# Substitutions in a minibinder against a DUF4939 domain-containing protein

The target is a DUF4939 domain-containing protein from Boreoeutheria. Its site is mostly helical, with adjoining loops, and mixes hydrophobic, polar and charged side chains.

Target sequence: MEGRVQLIKALLALPLRHRRRRWRNPIPFPETFDGDTDRLPEFIVQTGAYMLVDDTLFSSDALKVTFLITRLTGPALQWVIPYIRKESPLLNDYRGFLAEMKRVFGWVEDEDF

Starting 82-residue minibinder: LKAKERFERAAMTLTRSMLAHLRGGPVPLRRIKRQYRRVQREFVRLRRDVARRPGDEEAANFLSRADTFVTQMEMAIELMEQ

Backbone model:
Amino acid sequence: MEGRVQLIKALLALPLRHRRRRWRNPIPFPETFDGDTDRLPEFIVQTGAYMLVDDTLFSSDALKVTFLITRLTGPALQWVIPYIRKESPLLNDYRGFLAEMKRVFGWVEDEDF
Amino acid sequence: LKAKERFERAAMTLTRSMLAHLRGGPVPLRRIKRQYRRVQREFVRLRRDVARRPGDEEAANFLSRADTFVTQMEMAIELMEQ
């Protein structure tokens, strides 16, 4: 628990470090994701491109997953909180975490009106 | 590393095309798939060049990030096909 909290705190400082270190980075900092299914493919593209070009903090699955979590807002943030509290193994499994996001927020033919 | 630069160029072209498509632009999915296949070819070349550099941690790190990129773009393409 404590080590992951410290990792999350370090990743929350990324926007400040990004501004100071990456003035000429052609990849914009990814937009946040609130759980809107129609925006999931764009979120995946933005975060994937950002992590390709930034070599500072994306050396492990835990860092990649924590980065994705920093981009979550609204219902998406609420969804992930139990995984953090339970110390889910997905927090160290980037591909598994993405697959879970796809399952939860992916193409759902929902009743809506 | 020339292979890194080629991969990055192909990856950025693919990224721009995917975002344009998702935002209603004129880029058809067939072009995105063609660009993805180019990224895959550049990944194979990159992997070969990195294998010639044992102990080069920066090259190995980039190869790992490139592999993640390829996997993640494949997932995004699958979502686009729905």
């Amino acid at each position: 628990m404590e080590g992951r909290v410290q990792l999350i705190k370090a990743l929350l400082a990324l926007p400040l470090r990004h501004r100071r270190r990456r003035w000429r980075n052609p990849i914009p900092f990814p937009e946040t994701f609130d759980g809107d299914t129609d925006r999931l493919p764009e979120f995946i593209v933005q975060t994937g491109a950002y992590m390709l070009v930034d070599d500072t903090l994306f050396s492990s699955d835990a860092l990649k997953v924590t980065f994705l979590i920093t981009r979550l807002t609204g219902p998406a943030l609420q969804w992930v909180i139990p995984y953090i509290r339970k110390e889910s193994p997905l927090l160290n499994d980037y591909r598994g975490f993405l697959a879970e996001m796809k399952r939860v927020f992916g193409w759902v033919e929902d009743e809506d009106f | 590393l020339k292979a890194k630069e080629r991969f990055e160029r192909a990856a950025m072209t693919l990224t721009r095309s995917m975002l344009a498509h998702l935002r209603g632009g004129p880029v058809p999915l067939r072009r995105i798939k063609r660009q993805y296949r180019r990224v895959q070819r550049e990944f194979v070349r990159l992997r070969r060049d990195v294998a010639r550099r044992p102990g080069d941690e920066e090259a190995a790190n980039f190869l790992s990030r490139a592999d993640t990129f390829v996997t993640q773009m494949e997932m995004a393409i699958e979502l686009m096909e729905q």

All structures and binding effects here are computed and would need confirming by experiment. Each substitution is made in the working design, the best so far, and compared with it.

## Isoleucine in place of Ala11

Does isoleucine here in binder helix 1 make the association less stable?

Result: Yes, it is predicted to be far less stable. Ala11 only grazes target Leu52. A branched side chain may not fit there, but the variant cannot be placed reliably on the target, so the cause is uncertain.

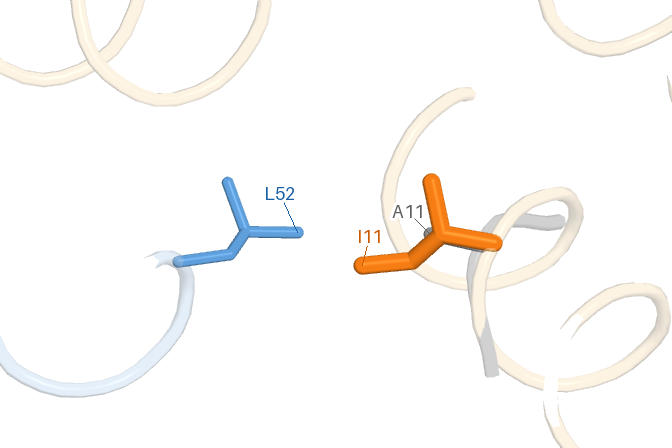
Isoleucine (orange) in place of Ala11 (gray), with target Leu52 (blue). Only one of the repeated predictions is pictured each time, with dashes for its possible hydrogen bonds; only those that persist from model to model count as bonds in the text.

## Lysine in place of Ala66

How does lysine here in binder helix 3 affect complex formation?

Result: Complex formation is predicted to be strongly disfavoured. Alanine hardly reaches target Leu52, whereas lysine lies against it and hydrogen-bonds to its backbone. Binder Arg65 loses its own bond to that backbone, and binder Phe7 and Phe62 lose contact with Leu52, suggesting that lysine displaces better partners.

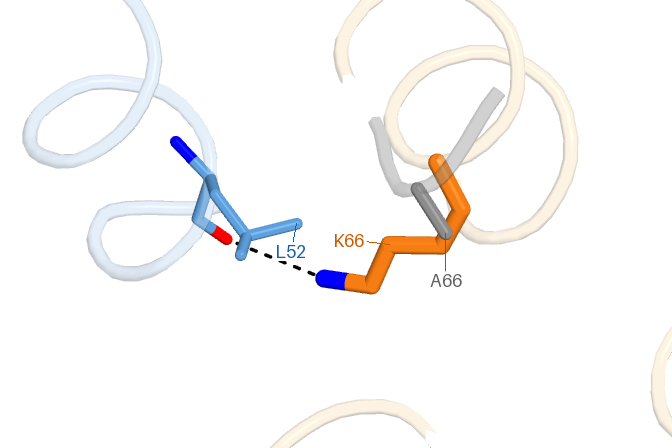
Lysine in place of Ala66, with target Leu52.

## Phenylalanine in place of Gln82

Is phenylalanine at the binder's C-terminus affinity-enhancing, affinity-reducing or affinity-neutral?

Result: Affinity-reducing, as modelled. Both side chains rest against target Trp107, so the contacts do not explain the decline.

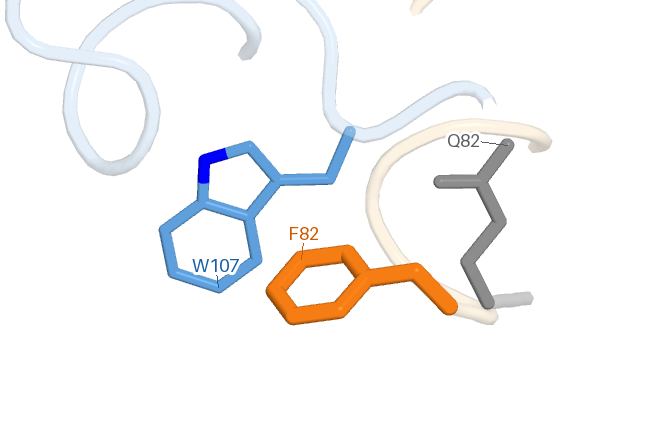
Phenylalanine in place of Gln82, with target Trp107.

## Asparagine in place of Leu79

Consider asparagine here in binder helix 3. Does it raise, lower or preserve binding?

Result: It lowers predicted binding. Leucine nestles among target Leu40, Pro41, Lys102 and Trp107. Asparagine keeps Pro41 and hydrogen-bonds to Trp107, which apparently cannot repay the lost hydrophobic packing.

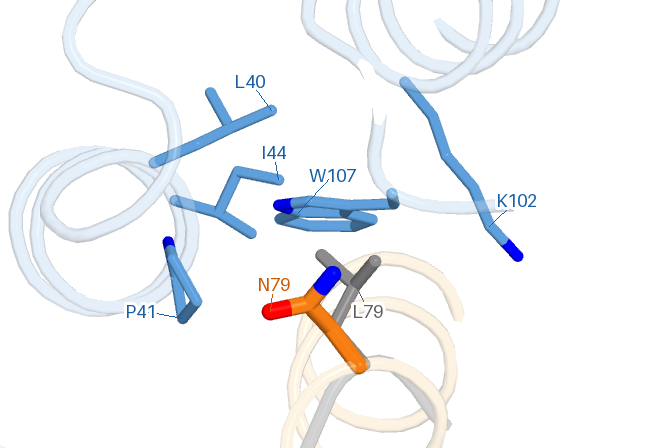
Asparagine in place of Leu79, with target Leu40, Pro41, Lys102 and Trp107.

## Leucine in place of Phe7

Is the design with leucine here in helix 1 a stronger binder?

Result: No, it is predicted to bind about as well. Either hydrophobic side chain covers target Leu52, so the ring seems dispensable. The working design keeps Phe7.

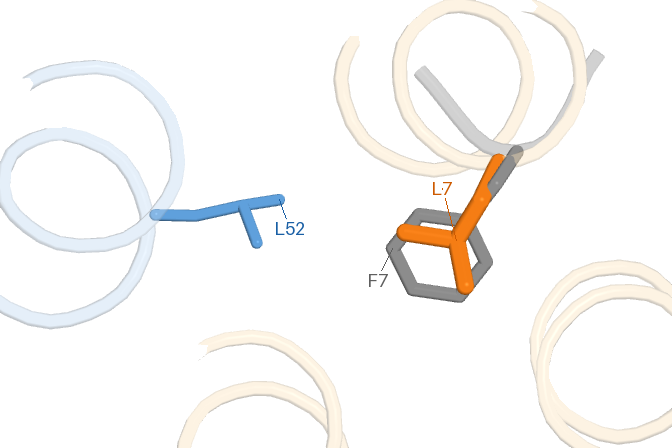
Leucine in place of Phe7, with target Leu52.

## Asparagine in place of Arg23

Does asparagine here in binder helix 1 destabilise the association?

Result: Yes, the computed association is much less stable. Arginine forms a salt bridge with target Glu42, which short, neutral asparagine cannot reproduce. That loss is a plausible cause, though the variant has no dependable modelled position on the target.

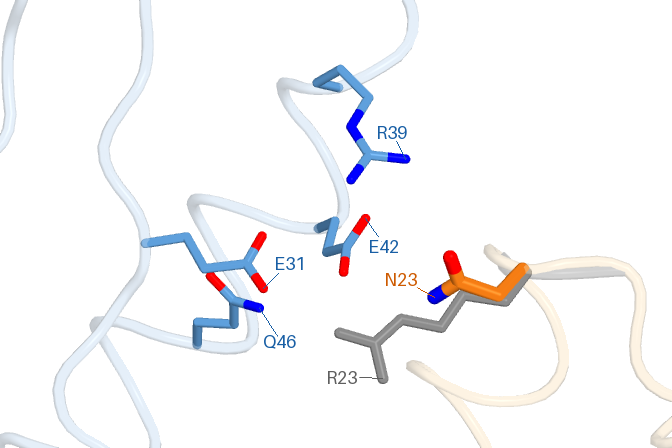
Asparagine in place of Arg23, overlaid on the working design's pose, with target Glu31, Arg39, Glu42 and Gln46.

## Valine in place of Met18

What does valine here in binder helix 1 do to complex formation?

Result: Formation is predicted to be heavily disfavoured. Both residues touch target Val45, but binder Arg65 and Phe69 lose packing against target Leu52 and Gly48 respectively, and binder Gln72 loses its hydrogen bond to target Ile44. Valine branches next to the backbone and suits helices poorly, which may shift the interface.

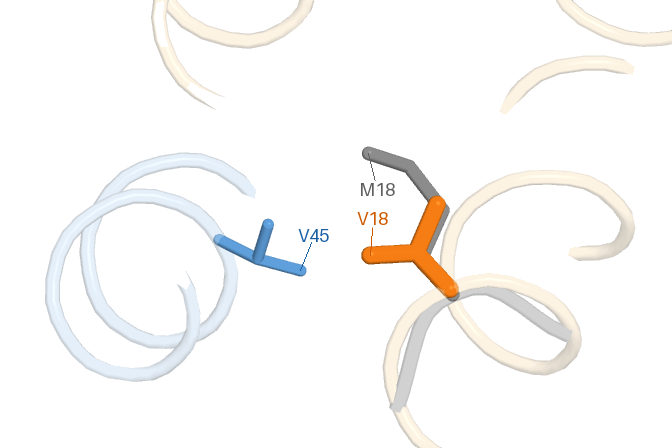
Valine in place of Met18, with target Val45.

## Tyrosine in place of Ala11

Is tyrosine here in binder helix 1 affinity-enhancing, affinity-reducing or affinity-neutral?

Result: Strongly affinity-reducing, by prediction. Tyrosine turns alanine's glancing contact into packing against target Leu52 and Val53, but binder Thr15 parts from target Ala49, and binder Met75 from target Ile44. Together with the isoleucine result, this suggests room for only a small residue.

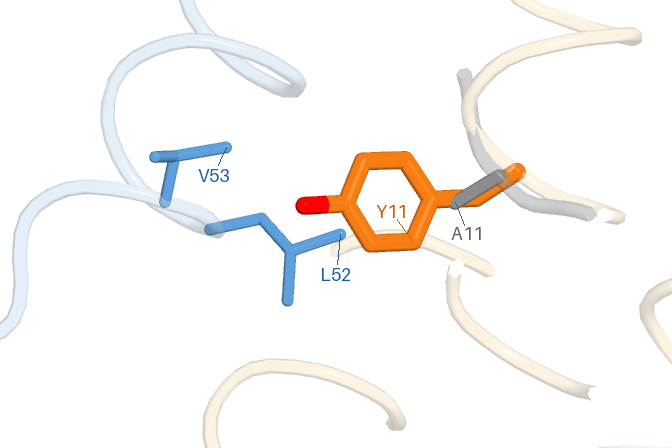
Tyrosine in place of Ala11, with target Leu52 and Val53.

## Isoleucine in place of Ala76

Consider isoleucine here in binder helix 3. Does binding rise, fall or hold?

Result: Predicted binding falls sharply. Isoleucine keeps alanine's contact with target Ile44 and adds Val45 and Trp107, while binder helix 1 gains contacts, including a salt bridge to target Glu31. However, binder Gln72 loses its hydrogen bonds to target Ile44 and Thr47. The extra bulk probably levers it out of position.

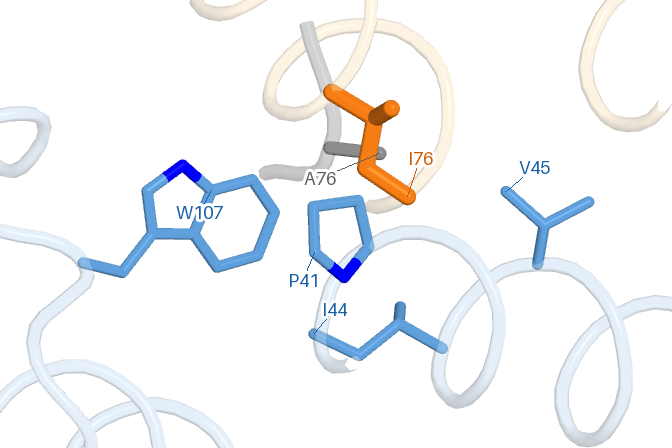
Isoleucine in place of Ala76, with target Ile44, Val45 and Trp107.

## Leucine in place of Thr71

Is the design with leucine here in helix 3 a stronger binder?

Result: Yes, it is predicted to be stronger. Threonine only brushes target Arg95, while leucine settles against it, plausibly along the nonpolar stretch of the arginine side chain. Leucine also suits a helix better. Leu71 joins the working design.

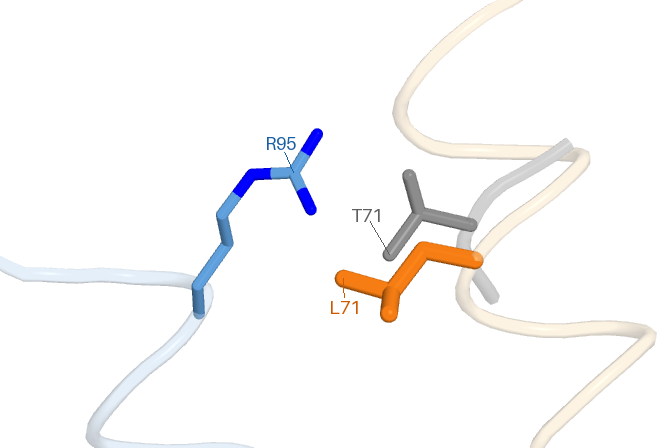
Leucine in place of Thr71, with target Arg95.

## Methionine in place of Glu8

Does methionine here in binder helix 1 make the association less stable?

Result: No, computed stability is about the same. Glutamate has no lasting target contact, and methionine reaches target Leu52. Other binder residues already cover that leucine, perhaps leaving little to gain. Glu8 stays.

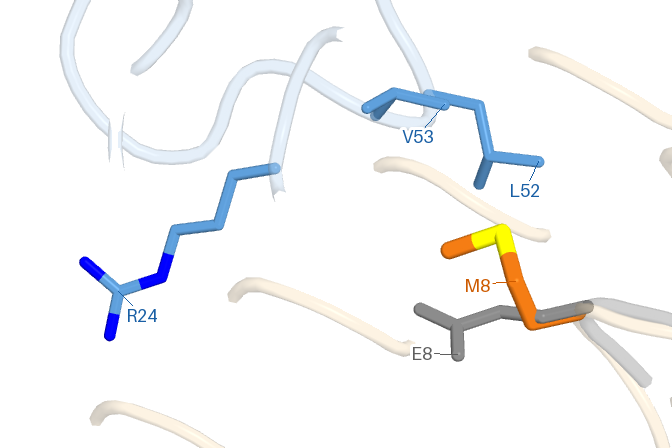
Methionine in place of Glu8, with target Arg24, Leu52 and Val53.

## Tyrosine in place of Leu22

How does tyrosine here in binder helix 1 affect complex formation?

Result: Complex formation is predicted to be disfavoured. Both residues lie against target Pro41 and Glu42, so the contacts offer no explanation. A flat ring may simply fit less well than leucine.

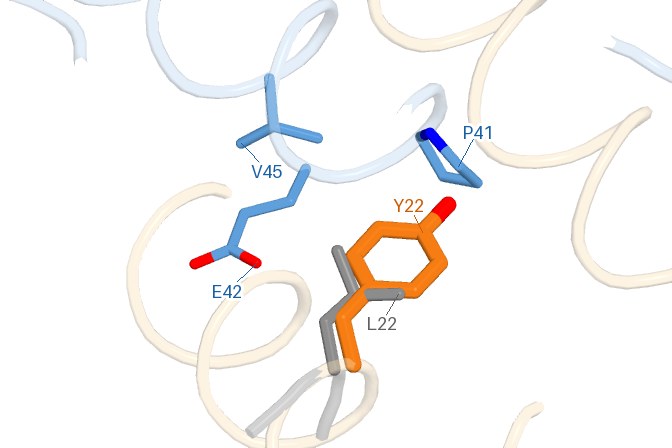
Tyrosine in place of Leu22, with target Pro41, Glu42 and Val45.

## Tyrosine in place of Glu8

Is tyrosine at this helix 1 position affinity-enhancing, affinity-reducing or affinity-neutral?

Result: Affinity-neutral, as modelled. Unlike glutamate, tyrosine meets target Val53, and binder Leu71 picks up target Leu98. As with methionine, added contact brings no clear benefit, suggesting a peripheral position. Glu8 is retained.

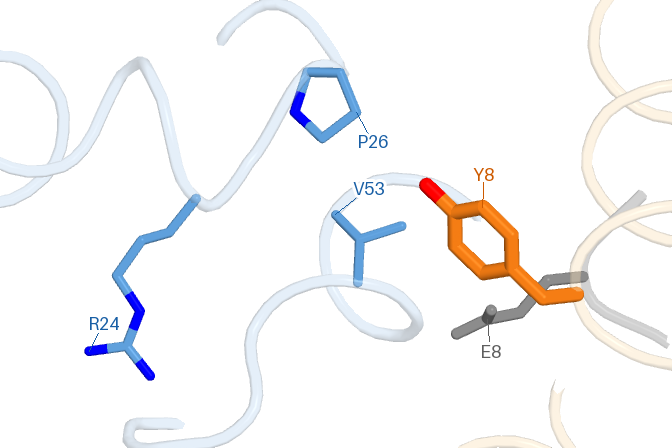
Tyrosine in place of Glu8, with target Arg24, Pro26 and Val53.

## Asparagine in place of Gln72

Consider asparagine at this helix 3 position. Does it raise, lower or preserve binding?

Result: It raises predicted binding. The shorter amide gives up target Leu98 but keeps the hydrogen bonds to Thr47, Tyr94 and the Ile44 backbone, and still sits against Gly48. Binder Leu71 now reaches target Tyr94 and Leu98, and binder Ser64 hydrogen-bonds to target Lys64, so the helix may seat more closely. Asn72 joins Leu71 in the working design.

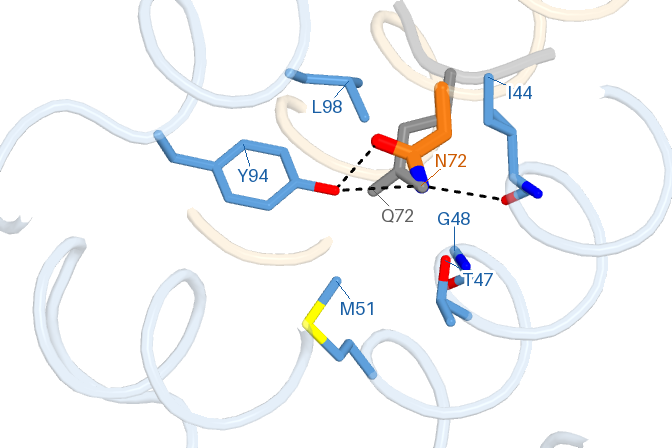
Asparagine in place of Gln72, with target Ile44, Thr47, Gly48, Tyr94 and Leu98.

## Alanine in place of Met18

Is the design with alanine here in helix 1 a stronger binder?

Result: No, it is expected to bind about as well. Alanine still touches target Val45. Length therefore seems unimportant, pointing to branching as valine's problem, although the working design has changed since that comparison. Met18 stays.

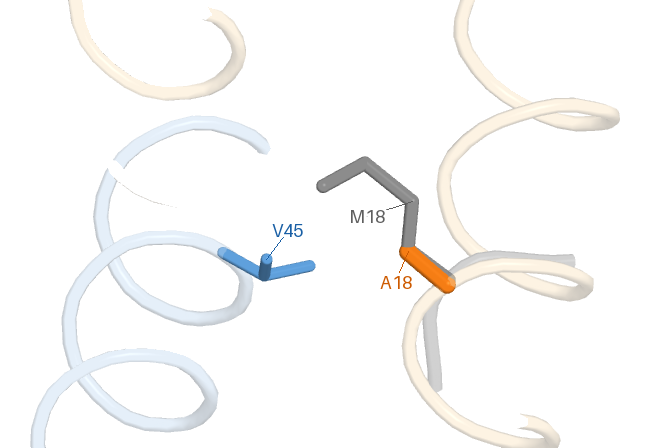
Alanine in place of Met18, with target Val45.

## Histidine in place of Leu22

Does histidine here in binder helix 1 destabilise the association?

Result: Yes, it is predicted to become less stable. Histidine keeps leucine's contacts with target Pro41 and Glu42 and hydrogen-bonds to the target's Asp38 backbone, while binder Met80 closes onto Pro41. These gains leave the decline unexplained, though tyrosine also hints that polar rings suit this spot poorly.

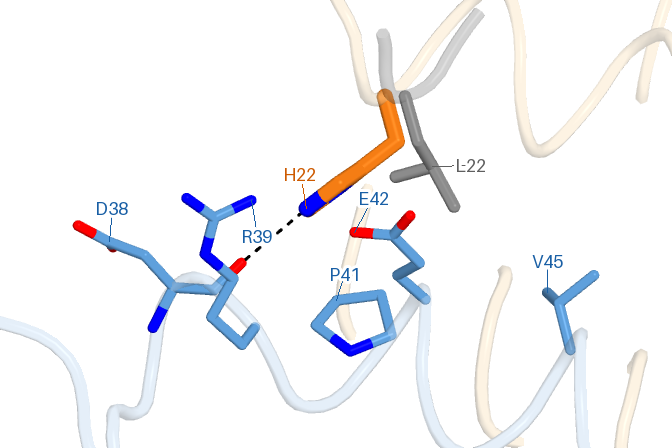
Histidine in place of Leu22, with target Asp38, Pro41 and Glu42.

## Valine in place of Met80

What does valine here in binder helix 3 do to complex formation?

Result: Formation is predicted to be essentially unaffected. Either residue only skims target Pro41. Nearby contacts shift at no apparent net cost: binder Met75 trades target Ala99 for Ile44, while binder Phe69 and Ala76 lose target Gly48 and Ile44 respectively. Met80 stays.

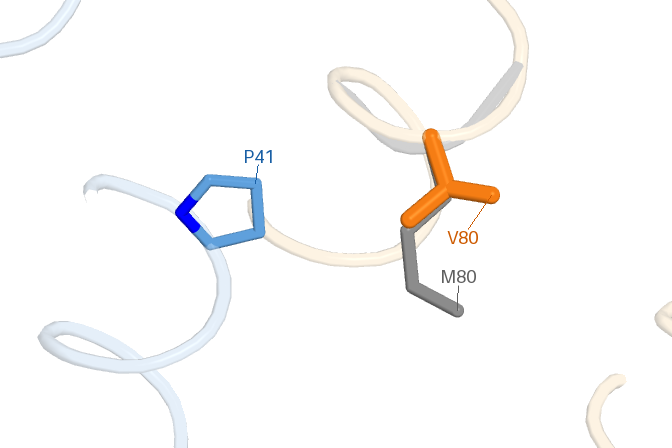
Valine in place of Met80, with target Pro41.

## Isoleucine in place of Asn72

Is isoleucine here in binder helix 3 affinity-enhancing, affinity-reducing or affinity-neutral?

Result: Strongly affinity-reducing, by prediction. Isoleucine touches target Gly48, Tyr94 and Leu98 but cannot make the amide's hydrogen bonds, probably leaving buried polar groups without partners. Binder Ser64 and Leu71 also lose the contacts gained with asparagine. Asn72 stays.

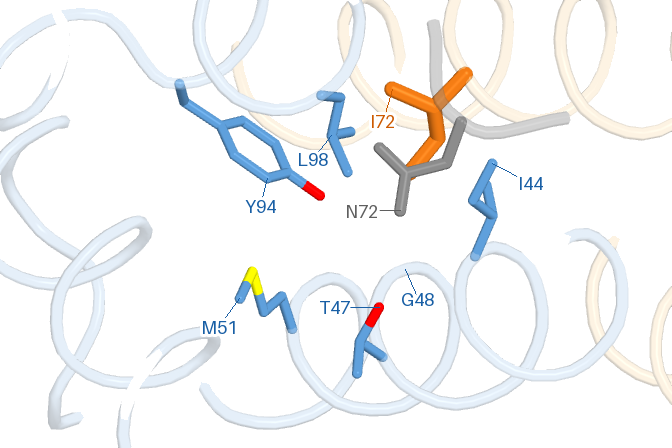
Isoleucine in place of Asn72, with target Ile44, Thr47, Gly48, Tyr94 and Leu98.

## Leucine in place of Phe7, alongside Leu71 and Asn72

Does this helix 1 substitution give a stronger binder in the current working design?

Result: No, predicted binding is again about the same. Leucine takes over the ring's contact with target Leu52, and binder Met75 gains target Ile44 without clear benefit. Phe7 is kept.

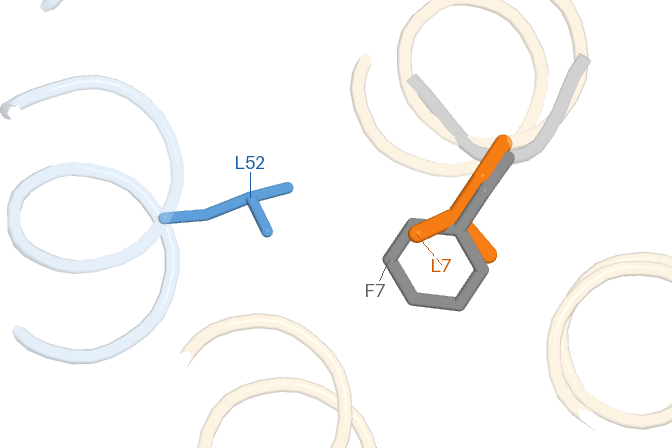
Leucine in place of Phe7, with target Leu52.

## What this target wants from a binder

The best design carries leucine in place of Thr71 and asparagine in place of Gln72, and is predicted to bind far better than the starting design.

Its sequence: LKAKERFERAAMTLTRSMLAHLRGGPVPLRRIKRQYRRVQREFVRLRRDVARRPGDEEAANFLSRADTFVLNMEMAIELMEQ

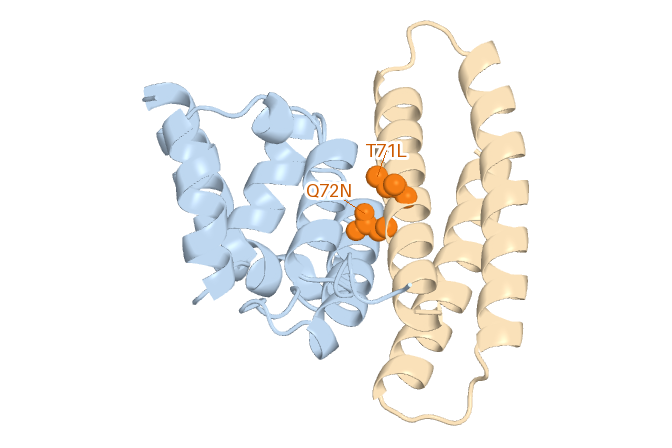
The whole final complex, with the target pale blue, the binder pale orange and the side chains that differ from the start as orange spheres.

On binder helix 3, the predictions favour a short amide at position 72, hydrogen-bonded to target Thr47, Tyr94 and the Ile44 backbone. They favour leucine at 71, against target Arg95, Tyr94 and Leu98, and at 79, against target Leu40, Pro41 and Lys102. On helix 1, they favour leucine at 22 over a polar ring, and arginine at 23 to pair with target Glu42.

Binder Phe7, Phe62, Arg65 and Phe69 surround target Leu52, with leucine serving about equally at 7. Binder positions 8 and 80 tolerate the substitutions tried, and 18 accepts methionine or alanine.

The predictions argue against enlarging the binder's alanines at 11, 66 and 76, and against valine at 18, isoleucine at 72, asparagine at 79 or phenylalanine at 82. Above all, they favour keeping the existing hydrogen bonds and packing over adding contacts that displace them.